Target, the flagellar protein FliT from Azonexus sp.: MSALLDRYRALAQLSDRLAESARAQDWPAILETHEQRQRLIAAIGTPDLATLPAAERSAVRDMLLAMRDSDATVRNELQEWREQIGQLLHGIAPEKADGTA

Starting binder, a nanobody numbered sequentially along its chain: QVQLVESGGGSVQAGGSLRLSCAASGTTSRILIVGWFRQAPGKEREGVAALLPAFEPKYYADSVKGRFTVSLDNAKNTVYLQMNSLKPEDTALYYCAAILLNGETKGGIRRFDYWGQGTQVTVSA

Predicted starting complex, target first:
Amino acid sequence: MSALLDRYRALAQLSDRLAESARAQDWPAILETHEQRQRLIAAIGTPDLATLPAAERSAVRDMLLAMRDSDATVRNELQEWREQIGQLLHGIAPEKADGTA
Amino acid sequence: QVQLVESGGGSVQAGGSLRLSCAASGTTSRILIVGWFRQAPGKEREGVAALLPAFEPKYYADSVKGRFTVSLDNAKNTVYLQMNSLKPEDTALYYCAAILLNGETKGGIRRFDYWGQGTQVTVSA
């Protein structure tokens, strides 16, 4: 198992955690996980996947597809918050949305 | 403590451009959302644009889509509002506002906690 494959596996795991954090609206976890993912992406760079054995290339492809699904989940959660952000942007006079003092 | 300071306002003829800046200081907390609001005399304050620095997309009011662009310069911790093709209807006091990343943002987004004092934009016909 190549080191490159291990890096992609770690990337897929971070993407799954990001989607979970997004569903929970846990913004501290969302940002921490996003930053970890961005650092790993930078460390991977733009490798030539054609140099991998066929089984490893297939495994990386499956991980990348799963990451696309996780990214779509995050984007959908942010889209659902679009209406809430739109309400915030309409700027009604000082709101007391939850009533806490 | 936390301060948001707008600049870049002024007077311009219709069709012109202005670039507003919003500089944040006085905090080590990260910005989760930053937004631009405006209020014209006799009208309610309305949101103009917003972005989540860690993510895309950006958010725009329908009245400014295609004309205004919000952006962030992380190195300067400064948010910009580029306003092109300005119309007299854009005349307003423009505010920046922020939601900071802290324990209160766990479980959702509720309100903009910090507001600048505003910068005046006047667009003449």

The site is mostly helical. On the target, Trp27, Leu31, Ile85, Leu88 and Leu89 offer hydrophobic surface, with Gln25, Asp26, His34 and Glu35 as polar neighbours. Each candidate carries substitutions in the nanobody and is compared with the reference, the best design so far. All structures and outcomes here are computed from models of the interface, not measured.

Problem. In CDR3, Asn102 grazes target Pro28 and Lys106 rests against target Asp26. What follows from changing Asn102 to Trp and Lys106 to His?

Solution. Predicted binding is weaker, and the starting design remains the reference. The model cannot place this candidate reliably, so added bulk and lost positive charge are only possible explanations.

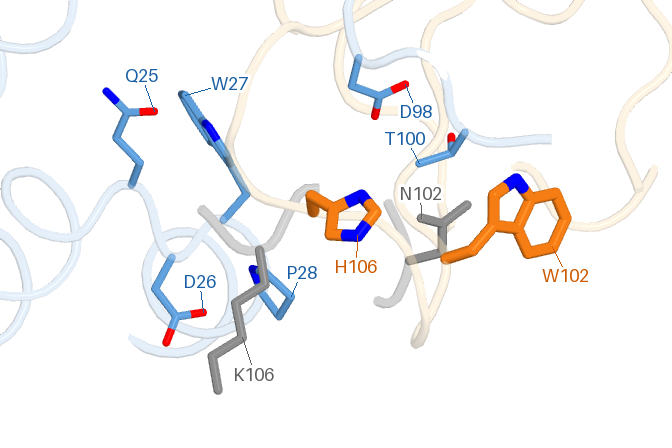
Asn102 to Trp and Lys106 to His, laid onto the earlier pose near target Asp26 and Pro28, with old side chains gray, new ones orange and target residues blue. Dashes in these pictures mark polar contacts in a single prediction; a bond that most other predictions lack is treated as absent in the text.

Problem. Arg30 in CDR1 lies against target Leu31 and forms a salt bridge with Glu35, while Phe112 in CDR3 contacts target Leu88. How does the design fare with Arg30 to Trp and Phe112 to Arg?

Solution. Computed binding goes down, again without a trustworthy pose. Tryptophan cannot form the salt bridge, and arginine brings charge to a hydrophobic contact; either could be responsible.

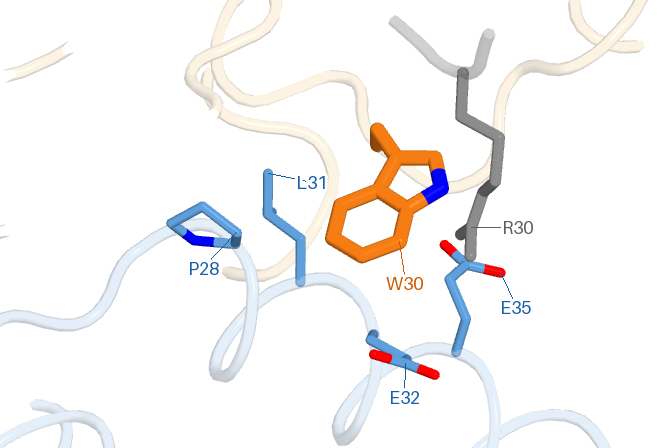
Arg30 to Trp near target Leu31 and Glu35.

Problem. Ile33 in CDR1 packs against target Ile85, and Lys58 in CDR2 has no consistent partner. What do Ile33 to Val and Lys58 to Thr do together?

Solution. Predicted binding is essentially unchanged, and neither is kept. The shorter Val33 only brushes Ile85, Thr58 finds no partner, and binder Lys106 gains a salt bridge with target Asp26. Small gains and losses may cancel.

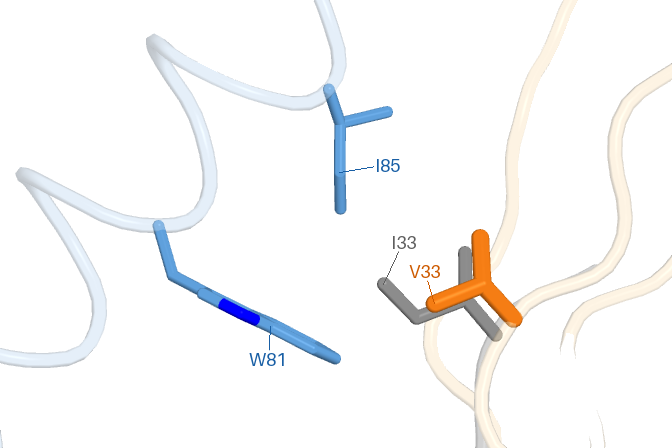
Ile33 to Val beside target Trp81 and Ile85.

Problem. Glu56 in CDR2 makes no lasting contact with the target. What happens with Glu56 to Pro?

Solution. The candidate is level with the reference by the score and is set aside. Binder Leu52 and Phe55 now reach target Trp81, but Pro56 has no partner, which may be why the exchange matters little.

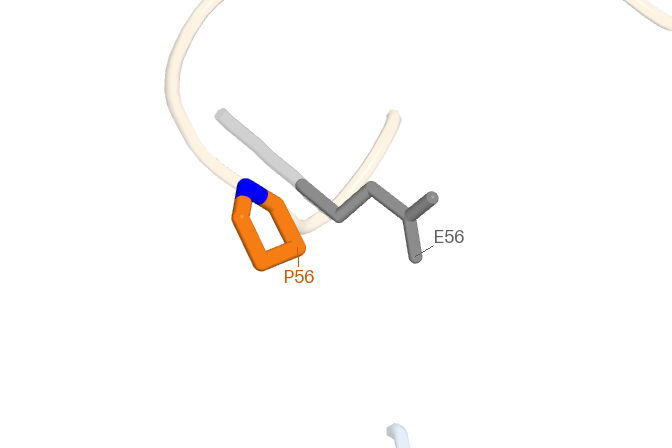
Glu56 to Pro, with the old binder laid onto the new pose and no target residue close enough to draw.

Problem. In CDR3, Gly103 has no steady contact, Gly108 skims target Gln25, and Ile109 lies on target Trp27. What comes of Gly103 to Glu, Gly108 to Pro and Ile109 to Leu?

Solution. Predicted binding is stronger, and this becomes the reference. Glu103 grazes Pro28, Pro108 packs against Gln25, and Leu109 keeps Trp27 while adding a backbone hydrogen bond to target Gln84. Binder Thr105 and Gly107 gain backbone hydrogen bonds to Trp27, and Phe55 trades Trp27 for Trp81. Replacing flexible glycines may steady the loop, though no single substitution can take the credit.

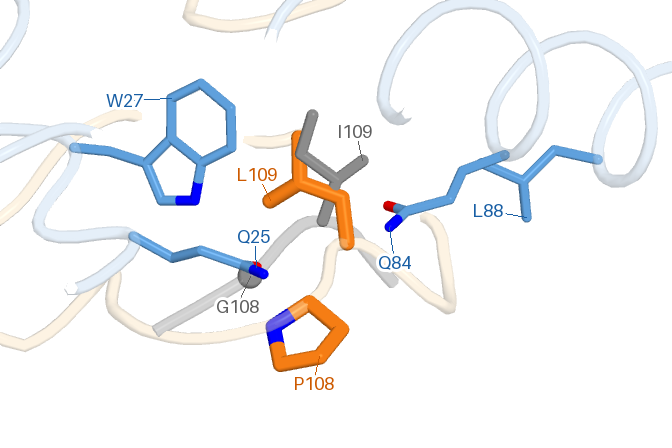
Gly108 to Pro and Ile109 to Leu among target Gln25, Trp27 and Gln84.

Problem. Pro57 in CDR2 lacks a regular partner, and Arg110 in CDR3 just reaches target Leu88. What is the effect of Pro57 to Leu with Arg110 to Glu?

Solution. Computed binding goes up, and both enter the reference. Leu57 settles against target Trp81, while Glu110 stays marginal. Binder Leu52 also picks up target Trp27, and Tyr59 picks up target Gly86. Leucine covering an aromatic surface is a plausible cause, but the charge reversal may contribute.

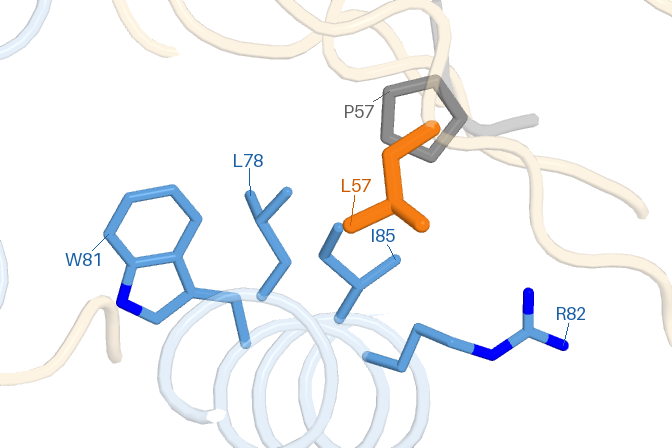
Pro57 to Leu near target Leu78, Trp81 and Ile85.

Problem. The backbone of Gly107 in CDR3 hydrogen-bonds to target Gln25 and Trp27. What does Gly107 to Phe do?

Solution. The candidate is inferior by the score and is dropped. Phe107 packs on Trp27 and Pro28, but the hydrogen bonds disappear and the pose moves, taking binder Arg30 and Ala54 off target Leu31. The close backbone approach probably leaves no room for the ring.

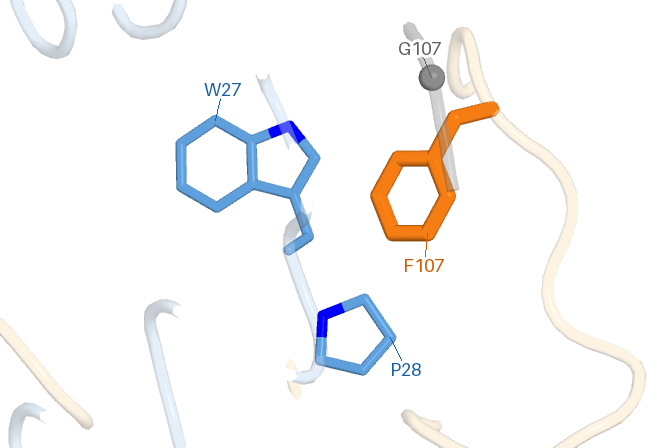
Gly107 to Phe by target Trp27 and Pro28, with the old binder laid onto the new pose.

Problem. In the current reference, Pro108 lightly touches target Gln25 and Gln84, and Arg111, also in CDR3, grazes target Leu88. How do Pro108 to Gly and Arg111 to Lys compare?

Solution. Predicted binding is weaker, so the reference stands. Gly108 makes a backbone hydrogen bond to Gln25 and Lys111 still grazes Leu88, but binder Thr105 loses its packing and hydrogen bond with target Trp27. A more flexible loop could explain this.

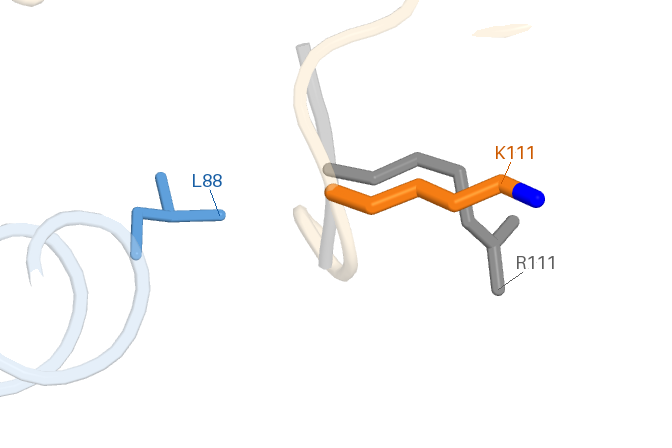
Arg111 to Lys beside target Leu88.

Problem. Ile33 sits against target Ile85, and Arg111 at the edge of target Leu88. What results from Ile33 to Pro and Arg111 to Gly?

Solution. Computed binding goes down, and both are discarded. Pro33 contacts target Trp81 instead, and Gly111 remains peripheral. Binder Leu52 leaves target Trp27, Leu101 leaves target Pro28, and Thr105 loses its hydrogen bond. Either substitution could disturb the backbone that positions these residues.

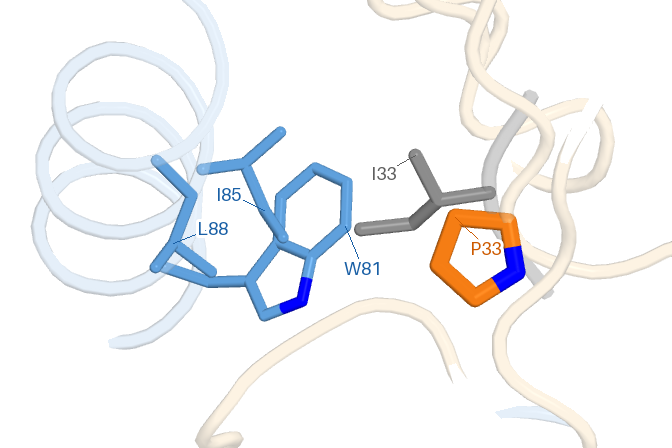
Ile33 to Pro near target Trp81, Ile85 and Leu88.

Problem. Lys58 now brushes target Arg82. What does Lys58 to Thr do alone?

Solution. Predicted binding is stronger, and Thr58 joins the reference. Its backbone hydrogen-bonds to Arg82, and removing a positive charge near arginine may also help. Its earlier neutral showing came with Val33 and different loops, so context seems to matter.

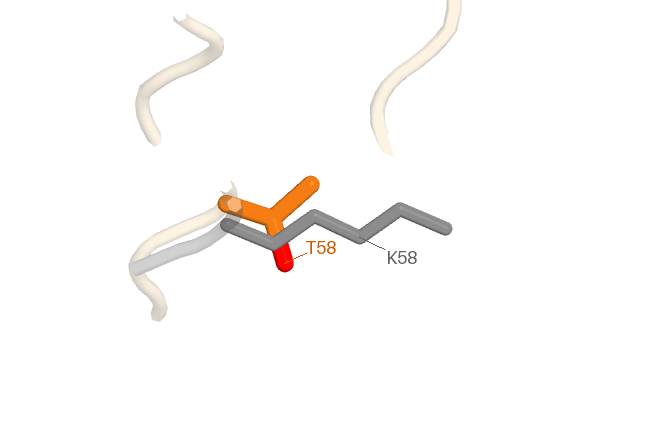
Lys58 to Thr, with no target residue close enough to draw.

Problem. Pro108 packs against target Gln25, Leu109 contacts target Trp27 and hydrogen-bonds to Gln84, and Arg111 skims target Leu88. What about Pro108 to Asn, Leu109 to Thr and Arg111 to Lys?

Solution. This candidate is far inferior by the score and is not kept. Asn108 loses contact, Thr109 retains Trp27 without the hydrogen bond, and Lys111 stays marginal. The pose shifts, and binder Leu101 leaves Trp27. The more polar residues at 108 and 109 may support the loop poorly.

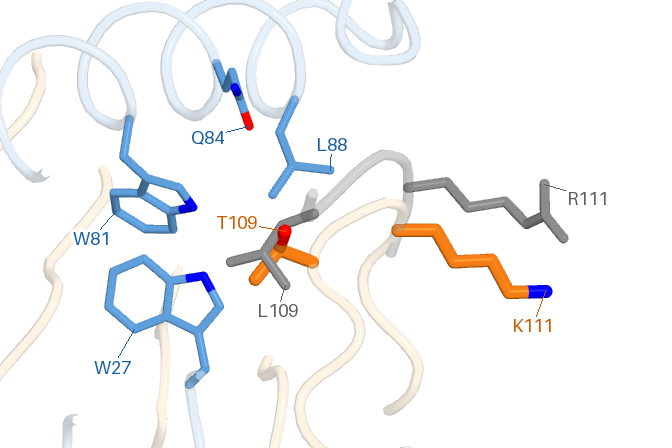
Leu109 to Thr and Arg111 to Lys near target Trp27, Gln84 and Leu88.

Problem. Gly107 bonds to target Gln25 and Trp27, Pro108 rests on Gln25, and Glu110 grazes target Leu88. Where do Gly107 to Ala, Pro108 to Val and Glu110 to Leu lead?

Solution. Computed binding goes down sharply, leaving the reference in place. Val108 reaches Trp27 and Leu110 packs on Leu88, but Ala107 loses its contacts and the binder repositions. As with Phe107, extra hydrophobic contact apparently cannot replace the backbone fit, although alanine is not tested alone.

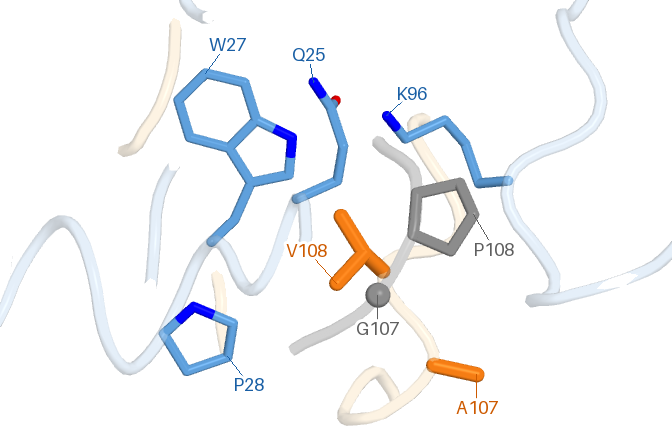
Gly107 to Ala and Pro108 to Val near target Gln25 and Trp27, with the old binder laid onto the new pose.

Problem. Arg111 has only its glancing contact with target Leu88. What does Arg111 to Lys do by itself?

Solution. Predicted binding holds about steady, and arginine stays. Lysine keeps the charge and the glancing contact. This suggests that the earlier losses involving Lys111 arise from the accompanying substitutions at 108 and 109.

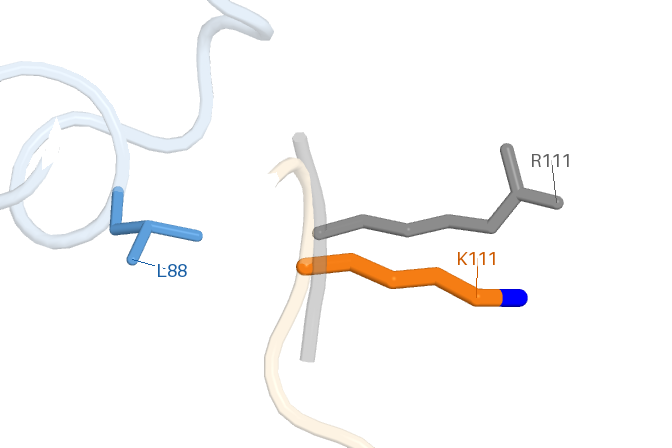
Arg111 to Lys next to target Leu88.

Problem. Ile33 packs against target Ile85, and Asn102 skims target Pro28. How does Ile33 to Val fare alongside Asn102 to Thr?

Solution. The candidate is superior by the score and becomes the reference. Val33 lightly touches Ile85 and Leu88, Thr102 still skims Pro28, and binder Leu57 loses Ile85. These contacts do not explain the gain, and neither substitution is isolated.

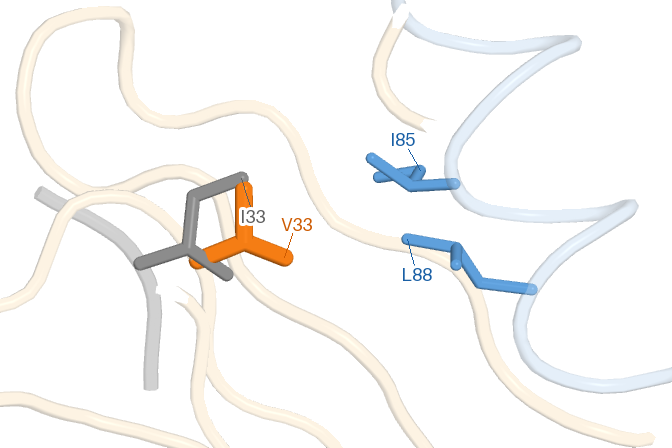
Ile33 to Val near target Ile85 and Leu88.

Problem. Phe55 in CDR2 nestles among target Ile30, His34, Leu78 and Trp81. In CDR3, Ile99 brushes target Leu88 and Phe112 packs against it. What follows from Phe55 to Val, Ile99 to Leu and Phe112 to Met?

Solution. Predicted binding is much weaker, and none is retained. Val55 contacts target Val74 and Leu78, Leu99 loses touch, and Met112 keeps Leu88. The pose changes, breaking the salt bridge from binder Arg30 to target Glu35. Valine is probably too small to replace the ring, though the other substitutions may share responsibility.

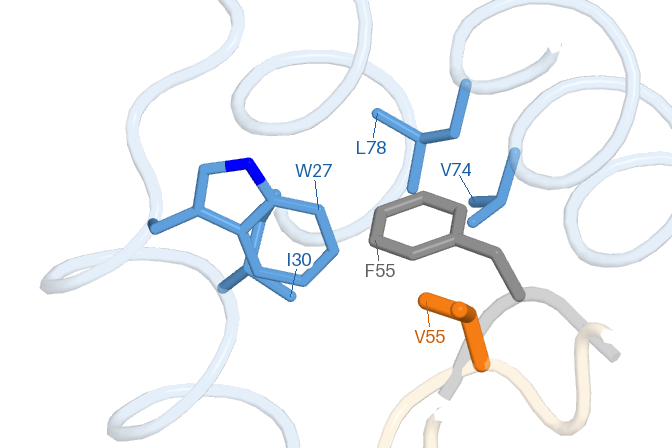
Phe55 to Val near target Ile30, Val74 and Leu78, with the old binder laid onto the new pose.

Problem. Leu109 lies on target Trp27 with its backbone bonded to Gln84, and Glu110 borders target Leu88. What do Leu109 to Gln and Glu110 to Val bring?

Solution. Computed binding goes down steeply, and the reference is unchanged. Val110 reaches target Ile85, but Gln109 has no stable partner, and binder Phe55 and Leu57 come off target Trp81. As with Thr109, a polar side chain seems a poor match for Trp27, though Val110 may also matter.

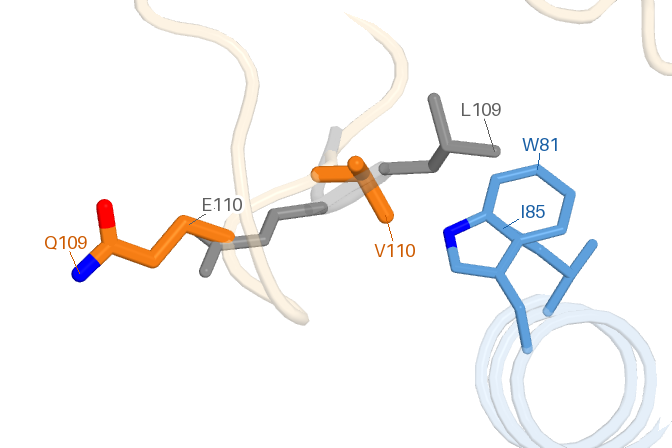
Leu109 to Gln and Glu110 to Val near target Trp81 and Ile85, with the old binder laid onto the new pose.

The best design carries Val33, Leu57, Thr58, Thr102, Glu103, Pro108, Leu109 and Glu110. Its predicted binding is much stronger than that of the start, with moderate confidence in the modelled interface.

Final sequence: QVQLVESGGGSVQAGGSLRLSCAASGTTSRILVVGWFRQAPGKEREGVAALLPAFELTYYADSVKGRFTVSLDNAKNTVYLQMNSLKPEDTALYYCAAILLTEETKGPLERFDYWGQGTQVTVSA

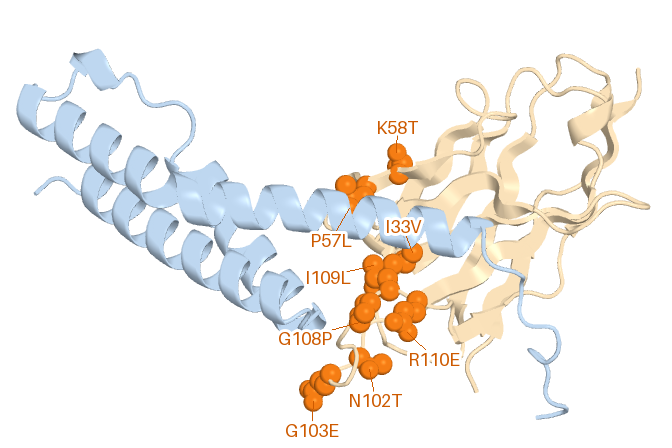
The final complex, with the target pale blue, the binder pale orange and side chains that differ from the start as orange spheres.

The predictions favor a binder that covers both of the site's tryptophans with hydrophobic side chains. Binder Leu32, Leu52, Leu101 and Leu109 surround target Trp27, while Leu52, aromatic Phe55 and Leu57 cover target Trp81. Binder Phe37, Ala50, Tyr59 and Phe112 extend the packing across target Ile85, Leu88 and Leu89.

They also favor a CDR3 whose backbone fits closely against target Gln25 and Trp27, with Thr105 and Gly107 supplying hydrogen bonds and Pro108 probably holding the shape. Positive side chains at binder positions 30 and 106 pair with target Glu35 and Asp26. Threonine is preferred to lysine at 58, whereas 56 tolerates proline and 111 accepts lysine.

The clearest thing to avoid is a bulky side chain at 107. On the less direct evidence of combined substitutions, the predictions also disfavor replacing Pro108, making 109 polar, shrinking Phe55, putting proline at 33 and removing the charges that face the target's acidic residues.